# Shaping a nanobody against a Vairimorpha THUMP domain-containing protein

The target, a THUMP domain-containing protein from Vairimorpha, possibly one domain of it: MKGGFFVSCKKGKEKKAFLELQTILNSFISNSELQKDYCTFNVAEEIEDELKNLRTSYFSIHFTYKSLLYVSNSSTFLSSKLFRMLKERHVLLEYVHRIFPLDHYFTYNAEYIKKLISNIDKSLTFKIEYKETFAVKNSKKEVFKTITGTLQGMKVDLKNPHYLILVQVLKNDLGITILENFTDSFNFSRNLN

The starting binder, a 125-residue nanobody: QVQLVESGGGSVQAGGSLRLSCAASGRPLSFYAVAWFRQAPGKERENVAVIDKDGGKTYYAESVKGRFTISRDNAKNTVYLQMNSLKPEDTAVYYCAADRLADLRARHPLEYLYWGQGTQVTVSS

The target site combined helical residues, including K81, R84 and M85, with strand residues such as I178 and E180. Loops contributed F77, L78, N119, I120, D121 and N181, among others, so the surface mixed hydrophobic groups with charges of both signs.

All structures and outcomes here were computed, not measured. Numbering is sequential along each chain rather than by an antibody scheme, and residues below belong to the binder unless labelled as the target's. Each design was built on and compared with the best so far, called the working design. Initially this was the starting nanobody, which had no reliably modelled position on the target.

## 1. R100Y/L110F/E111I/Y114M

Four CDR3 residues with unknown contacts were replaced, removing two charges. The design was predicted to bind worse and remained unplaced, so a more hydrophobic loop was apparently not sufficient.

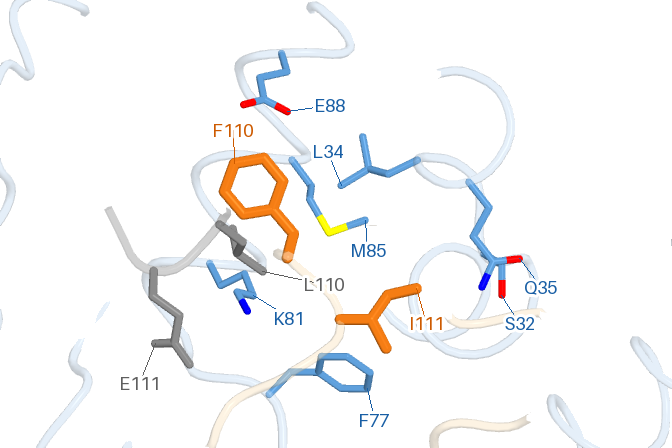
L110F and E111I, with old side chains in gray and new ones in orange, beside target F77, K81 and M85 in blue. Each close-up shows one of several predicted models, with close polar atoms joined by dashes; the description keeps to bonds found in a majority of the models.

## 2. F31H/R100K

A more polar ring entered CDR1, and lysine replaced arginine in CDR3, both at positions without established partners. Predicted binding was worse. Lysine keeps the charge but offers fewer hydrogen bonds, although no dependable structure showed whether that mattered.

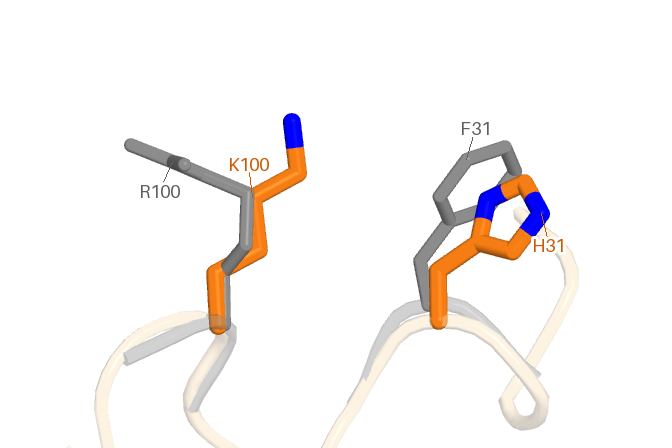
R100K and F31H, with the two designs superposed and no target residue close enough to draw.

## 3. F31Y/D99N/R100K/L110F

These fairly conservative mutations, again at unplaced residues, added a hydroxyl, neutralized an acid, exchanged a base and introduced a ring. Together they were predicted to bind worse, and no trustworthy contacts emerged to explain why.

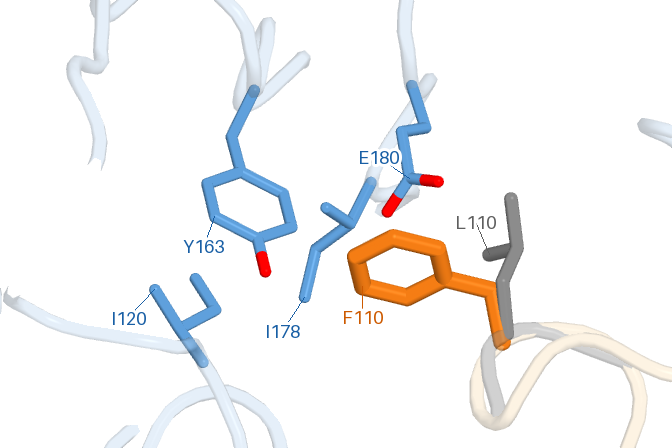
L110F near target I120, Y163, I178 and E180, with the two designs superposed.

## 4. R27N/E111G

CDR1 gave up a positive charge and CDR3 a negative one, neither with a known partner. The prediction was for worse binding, with the orientation still unresolved. Glycine may have loosened CDR3, but its effect could not be separated from that of R27N.

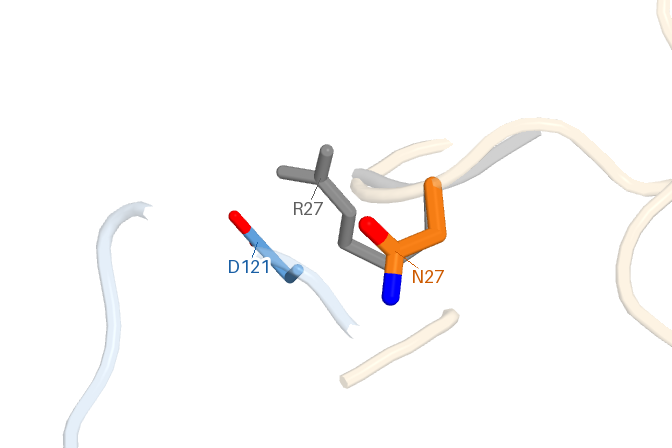
R27N near target D121, with the two designs superposed.

## 5. P28G/R100K

Flexible glycine replaced a rigid CDR1 proline alongside the lysine substitution, with the original contacts unknown. This pair was predicted to bind worse. Added flexibility can make a loop costlier to order, though the model was too uncertain to support that explanation.

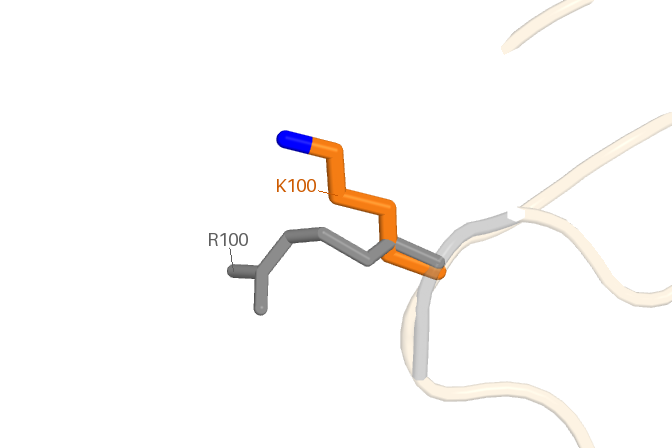
R100K in the superposed designs, with no target residue within drawing range.

## 6. F31Y/D99Q/L113N/Y114D

Among four residues without assigned contacts, two bulky ones at the end of CDR3 became smaller and more polar. Binding was expected to be worse. No clear interface revealed a cause, and the starting nanobody remained the working design.

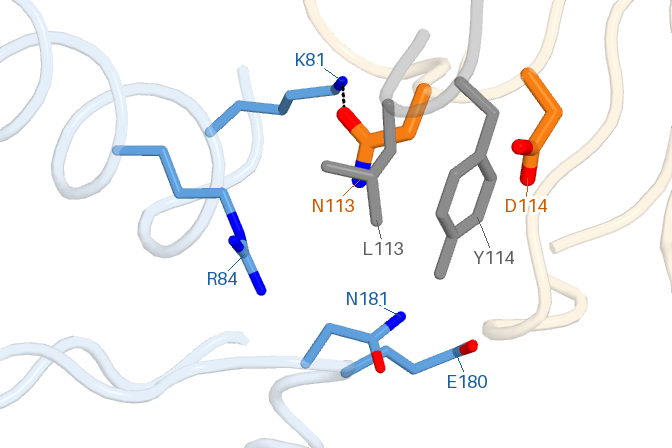
L113N and Y114D beside target K81, R84, E180 and N181.

## 7. L110F/Y112W

Two CDR3 residues without known partners were replaced by larger aromatics. The design was predicted to bind better and became the working design.

The nanobody now adopted a well-defined position. F110 lay against target F77, K81 and M85, while W112 only grazed target K81. A phenyl ring plausibly suited this patch of aromatic ring, lysine methylenes and methionine. However, L110F had also appeared in designs 1 and 3 without an overall gain, so the credit belonged to the pair.

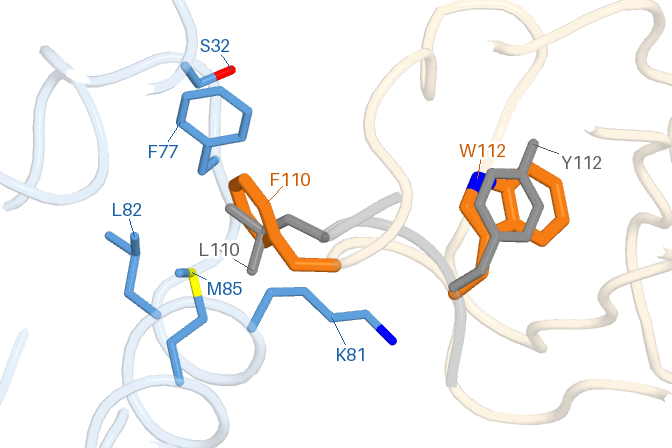
L110F and Y112W beside target F77, K81, L82 and M85.

## 8. A106S/E111Q

A106 had no lasting contact, whereas E111 rested on target F77 and made a backbone hydrogen bond to target K81. With serine and glutamine in their places, predicted binding was far worse. The defined orientation disappeared, which the contacts did not explain, since glutamine can offer the same backbone bond and similar packing.

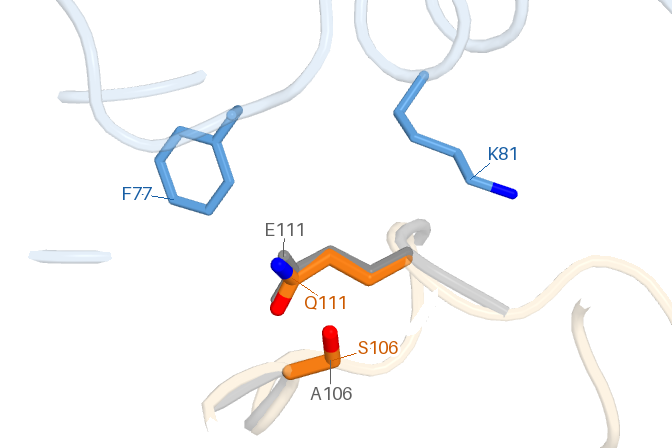
E111Q and A106S near target F77 and K81, with the two designs superposed.

## 9. R100F/L101V

R100 lay against target I120, I178 and E180, hydrogen-bonding to the backbone of target I178 and forming a salt bridge with target E180. L101 touched target L78. The mutant was predicted to bind far worse and could not be placed reliably. Phenylalanine can make neither of those polar bonds, a likely cost, although the shorter valine may also have contributed.

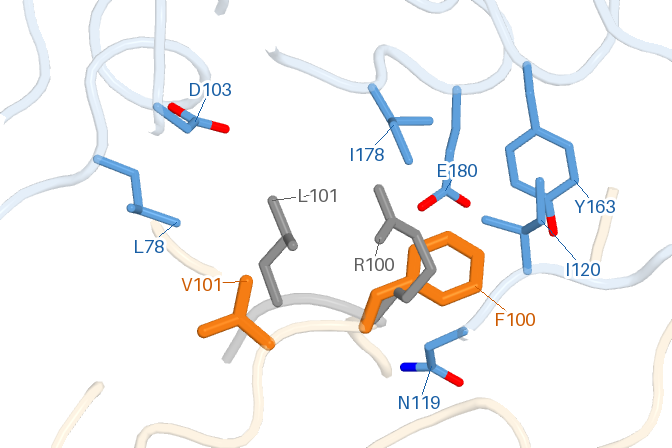
R100F and L101V near target L78, I120, I178 and E180, with the two designs superposed.

## 10. K57S/L101T

Small hydroxyl-bearing residues replaced K57, which had no persistent contact from CDR2, and L101, which leaned on target L78. Predicted binding was far better, and both mutations entered the working design.

S57 stayed free of steady contacts, and T101 merely brushed target L78 and K81. Elsewhere, F31 gained contact with target N119, and H108 hydrogen-bonded to the backbone of target S32. The benefit may therefore have been indirect, with either mutation letting the loops settle differently.

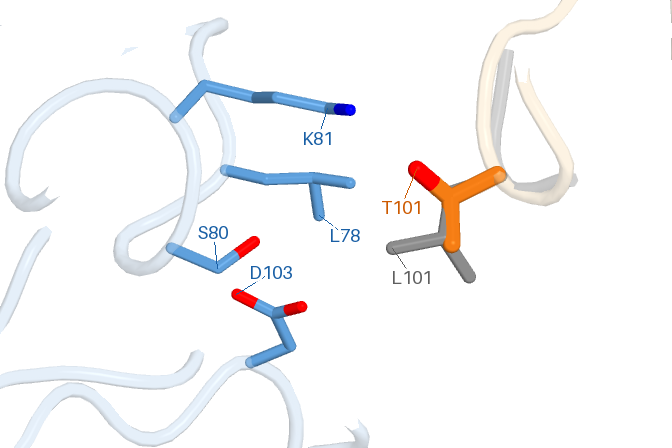
L101T beside target L78, S80, K81 and D103.

## 11. S30K/R105G/F110L/E111D

S30 and R105 had no regular partners, while F110 and E111 engaged the patch around target F77 and K81. The combination was predicted to bind far worse.

D111 preserved the glutamate's contacts, and K30 and G105 found none. L110 reached target F77 and M85 but no longer target K81, and the recently gained F31 and H108 contacts vanished. Leucine probably covered the patch less fully, though the other mutations could have disturbed the loops.

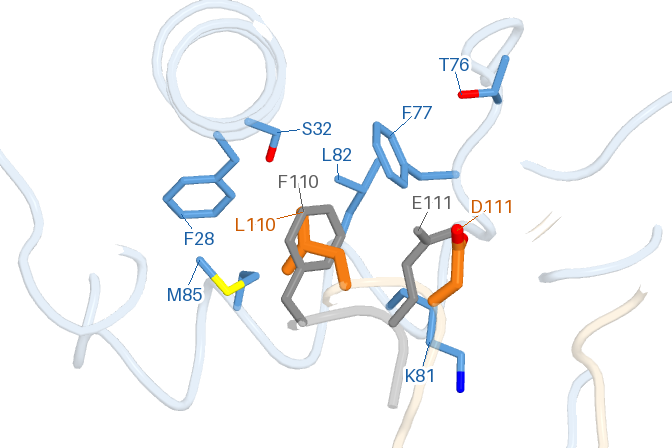
F110L and E111D beside target S32, F77, K81 and M85.

## 12. F110L/E111Q

This design changed only the two neighbours that together contacted target F77, K81 and M85. Far worse binding was predicted, with no dependable placement. Loss of the ring was again a plausible cause, but was not isolated.

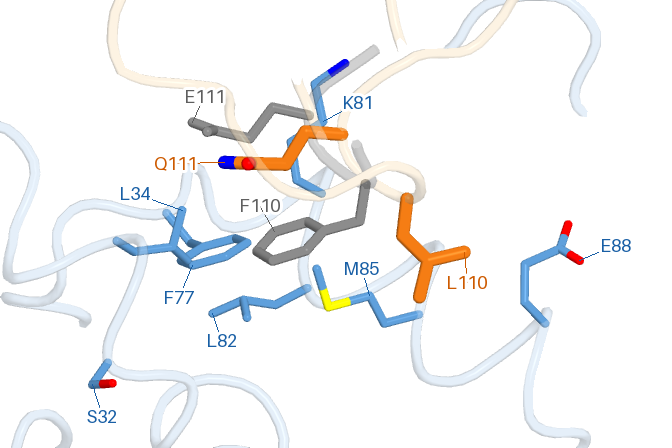
F110L and E111Q beside target F77, K81, L82 and M85.

## 13. G55E/R107L/F110L/E111W

The aromatic side chain moved from position 110 to 111, both of which touched target F77 and K81. G55 and R107, lacking stable contacts, changed too. The design was expected to bind far worse and lost its defined orientation. In this combination, a neighbouring ring apparently could not stand in for F110.

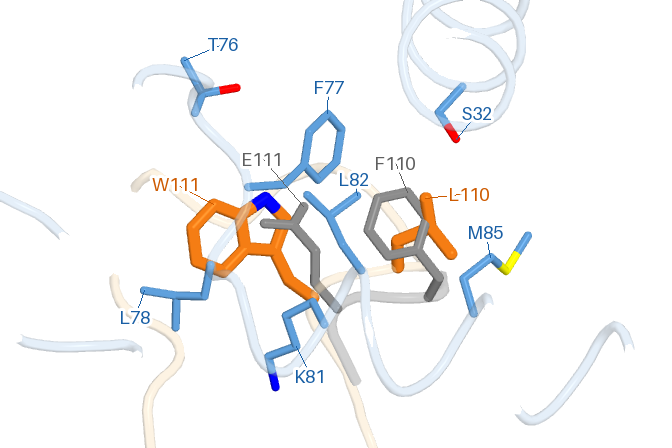
F110L and E111W beside target F77, L78, K81 and M85.

## 14. K53S/F110V

Both mutations shortened contacting side chains: K53 in CDR2 touched target N119, and F110 spanned target F77, K81 and M85. Predicted binding was worse. S53 had no consistent partner, and V110 kept target F77 and M85 but missed target K81. Either loss of reach could have accounted for the decline.

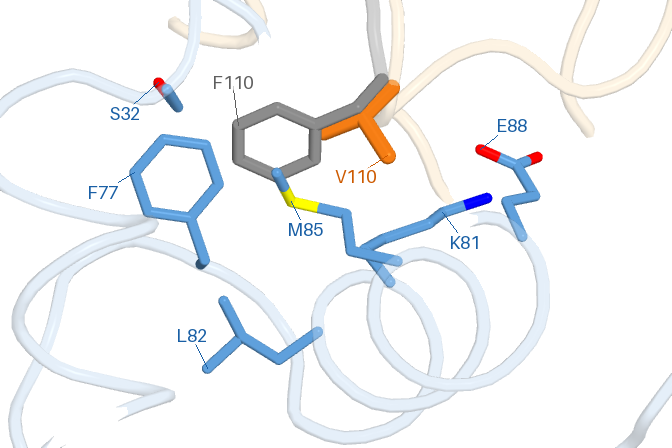
F110V beside target F77, K81, L82 and M85.

## 15. F31L/K53S/R100K/F110W

All four original residues met the target: F31 at target N119, I120 and D121, K53 at target N119, R100 at target I120, I178 and E180, and F110 at its usual patch. Their replacement was predicted to make binding far worse, leaving no reliable interface. Keeping a charge at 100 and a ring at 110 was insufficient here, perhaps because shape also mattered.

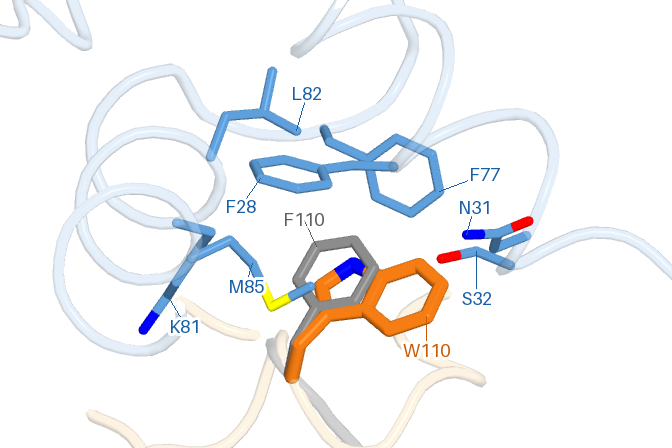
F110W near target F77, K81 and M85, with the two designs superposed.

## 16. P28N/R107P/E111Q/Y114F

P28 grazed target D121, R107 had no steady partner, E111 engaged target F77 and K81, and Y114 hydrogen-bonded to target E180 and N181. The mutant was predicted to bind better and became the working design.

N28 and Q111 retained their predecessors' contacts, P107 made none, and F114 now rested against target E180 and N181 without the hydrogen bonds. R27 switched its salt bridge from target D121 to target E180, against which Y32 gained packing and a hydrogen bond. R100 ceased packing there, and H108 lost its bond to target S32.

The gain may have come from this rearrangement around target E180. Q111 was evidently tolerated here, so its effect in designs 8 and 12 probably depended on the surrounding sequence.

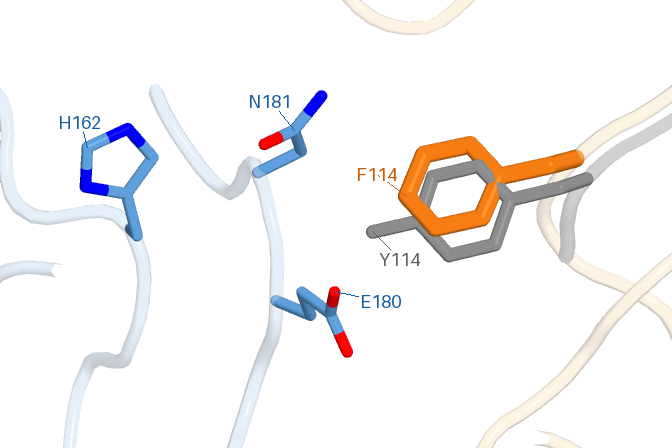
Y114F beside target H162, E180 and N181.

## 17. F31V/L113Y

F31, lying against target I120 and D121, became smaller, while L113, against target R84 and E180, became larger. The prediction was for far worse binding, with no settled orientation. Valine may have left a gap, or tyrosine may have crowded the interface.

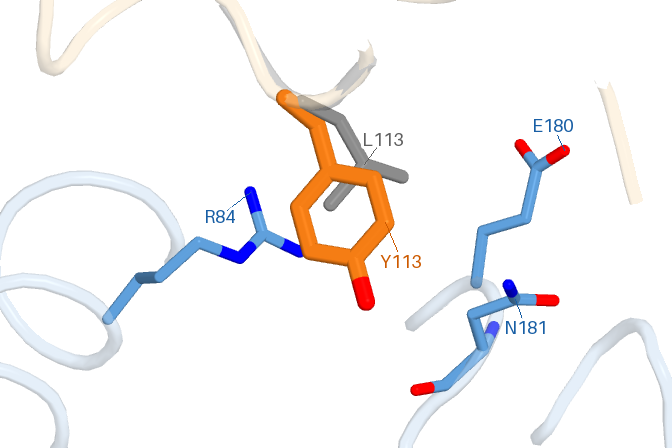
L113Y near target R84, E180 and N181, with the two designs superposed.

## 18. T101L/L113D

T101, touching target L78, reverted to leucine, and aspartate replaced L113 beside target R84 and E180. The design was predicted to bind far worse.

L101 still touched target L78, and D113 formed salt bridges with target K81 and R84, but Q111 lost its backbone hydrogen bond to target K81. The new ion pairs may not have repaid that loss and the cost of stripping water from aspartate. Undoing part of design 10 could also have been responsible.

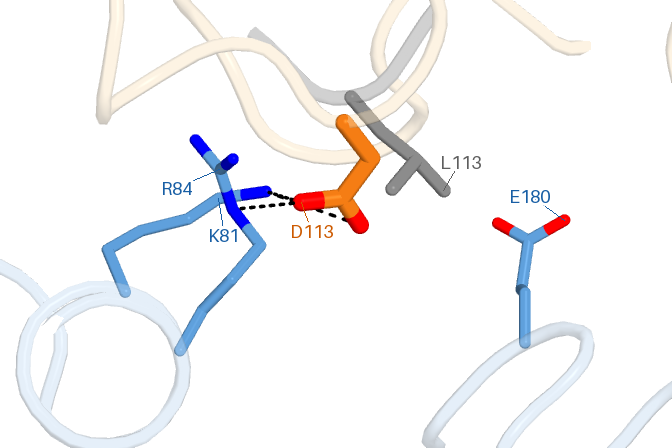
L113D beside target K81, R84 and E180.

## What the predictions favored

Design 16 was the best overall, predicted to bind far better than the start and with a confidently modelled interface. It carried P28N/K57S/L101T/R107P/L110F/E111Q/Y112W/Y114F.

Its sequence: QVQLVESGGGSVQAGGSLRLSCAASGRNLSFYAVAWFRQAPGKERENVAVIDKDGGSTYYAESVKGRFTISRDNAKNTVYLQMNSLKPEDTAVYYCAADRTADLRAPHPFQWLFWGQGTQVTVSS

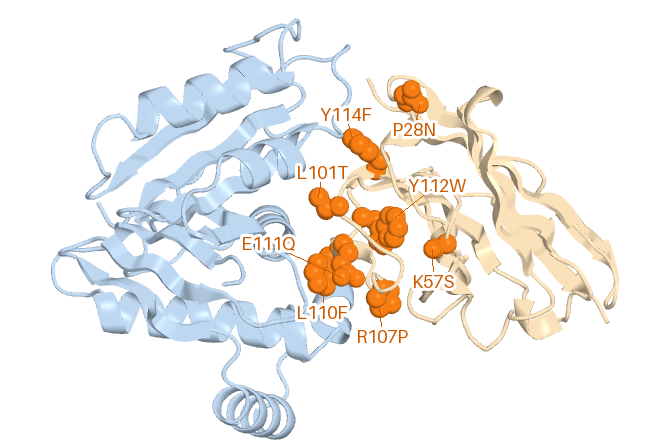
The whole complex, with the target in pale blue, the binder in pale orange and side chains that differ from the start as orange spheres.

Because mutations always came in groups, preferences at single positions remained inferences. Around target F77, K81 and M85, the predictions favored phenylalanine at 110, with H108 and Q111 also resting on target F77. Target K81 was held by a salt bridge from D99 and a backbone hydrogen bond from Q111. Beside target L78, a small threonine at 101 was favored in company with S57.

Around target E180, the favored arrangement combined a positive R27, a hydrogen-bonding Y32 and nonpolar L113 and F114. R27 also reached target L124, H162 and N181. The ring of F31 covered target I120 and D121, and the long arginine at 100 lay along target I120 and I178.

The predictions argued against replacing F31, R100, F110 or L113, since every design that did so fared worse, even with similar side chains. They also discouraged trading established packing and backbone hydrogen bonding for extra salt bridges.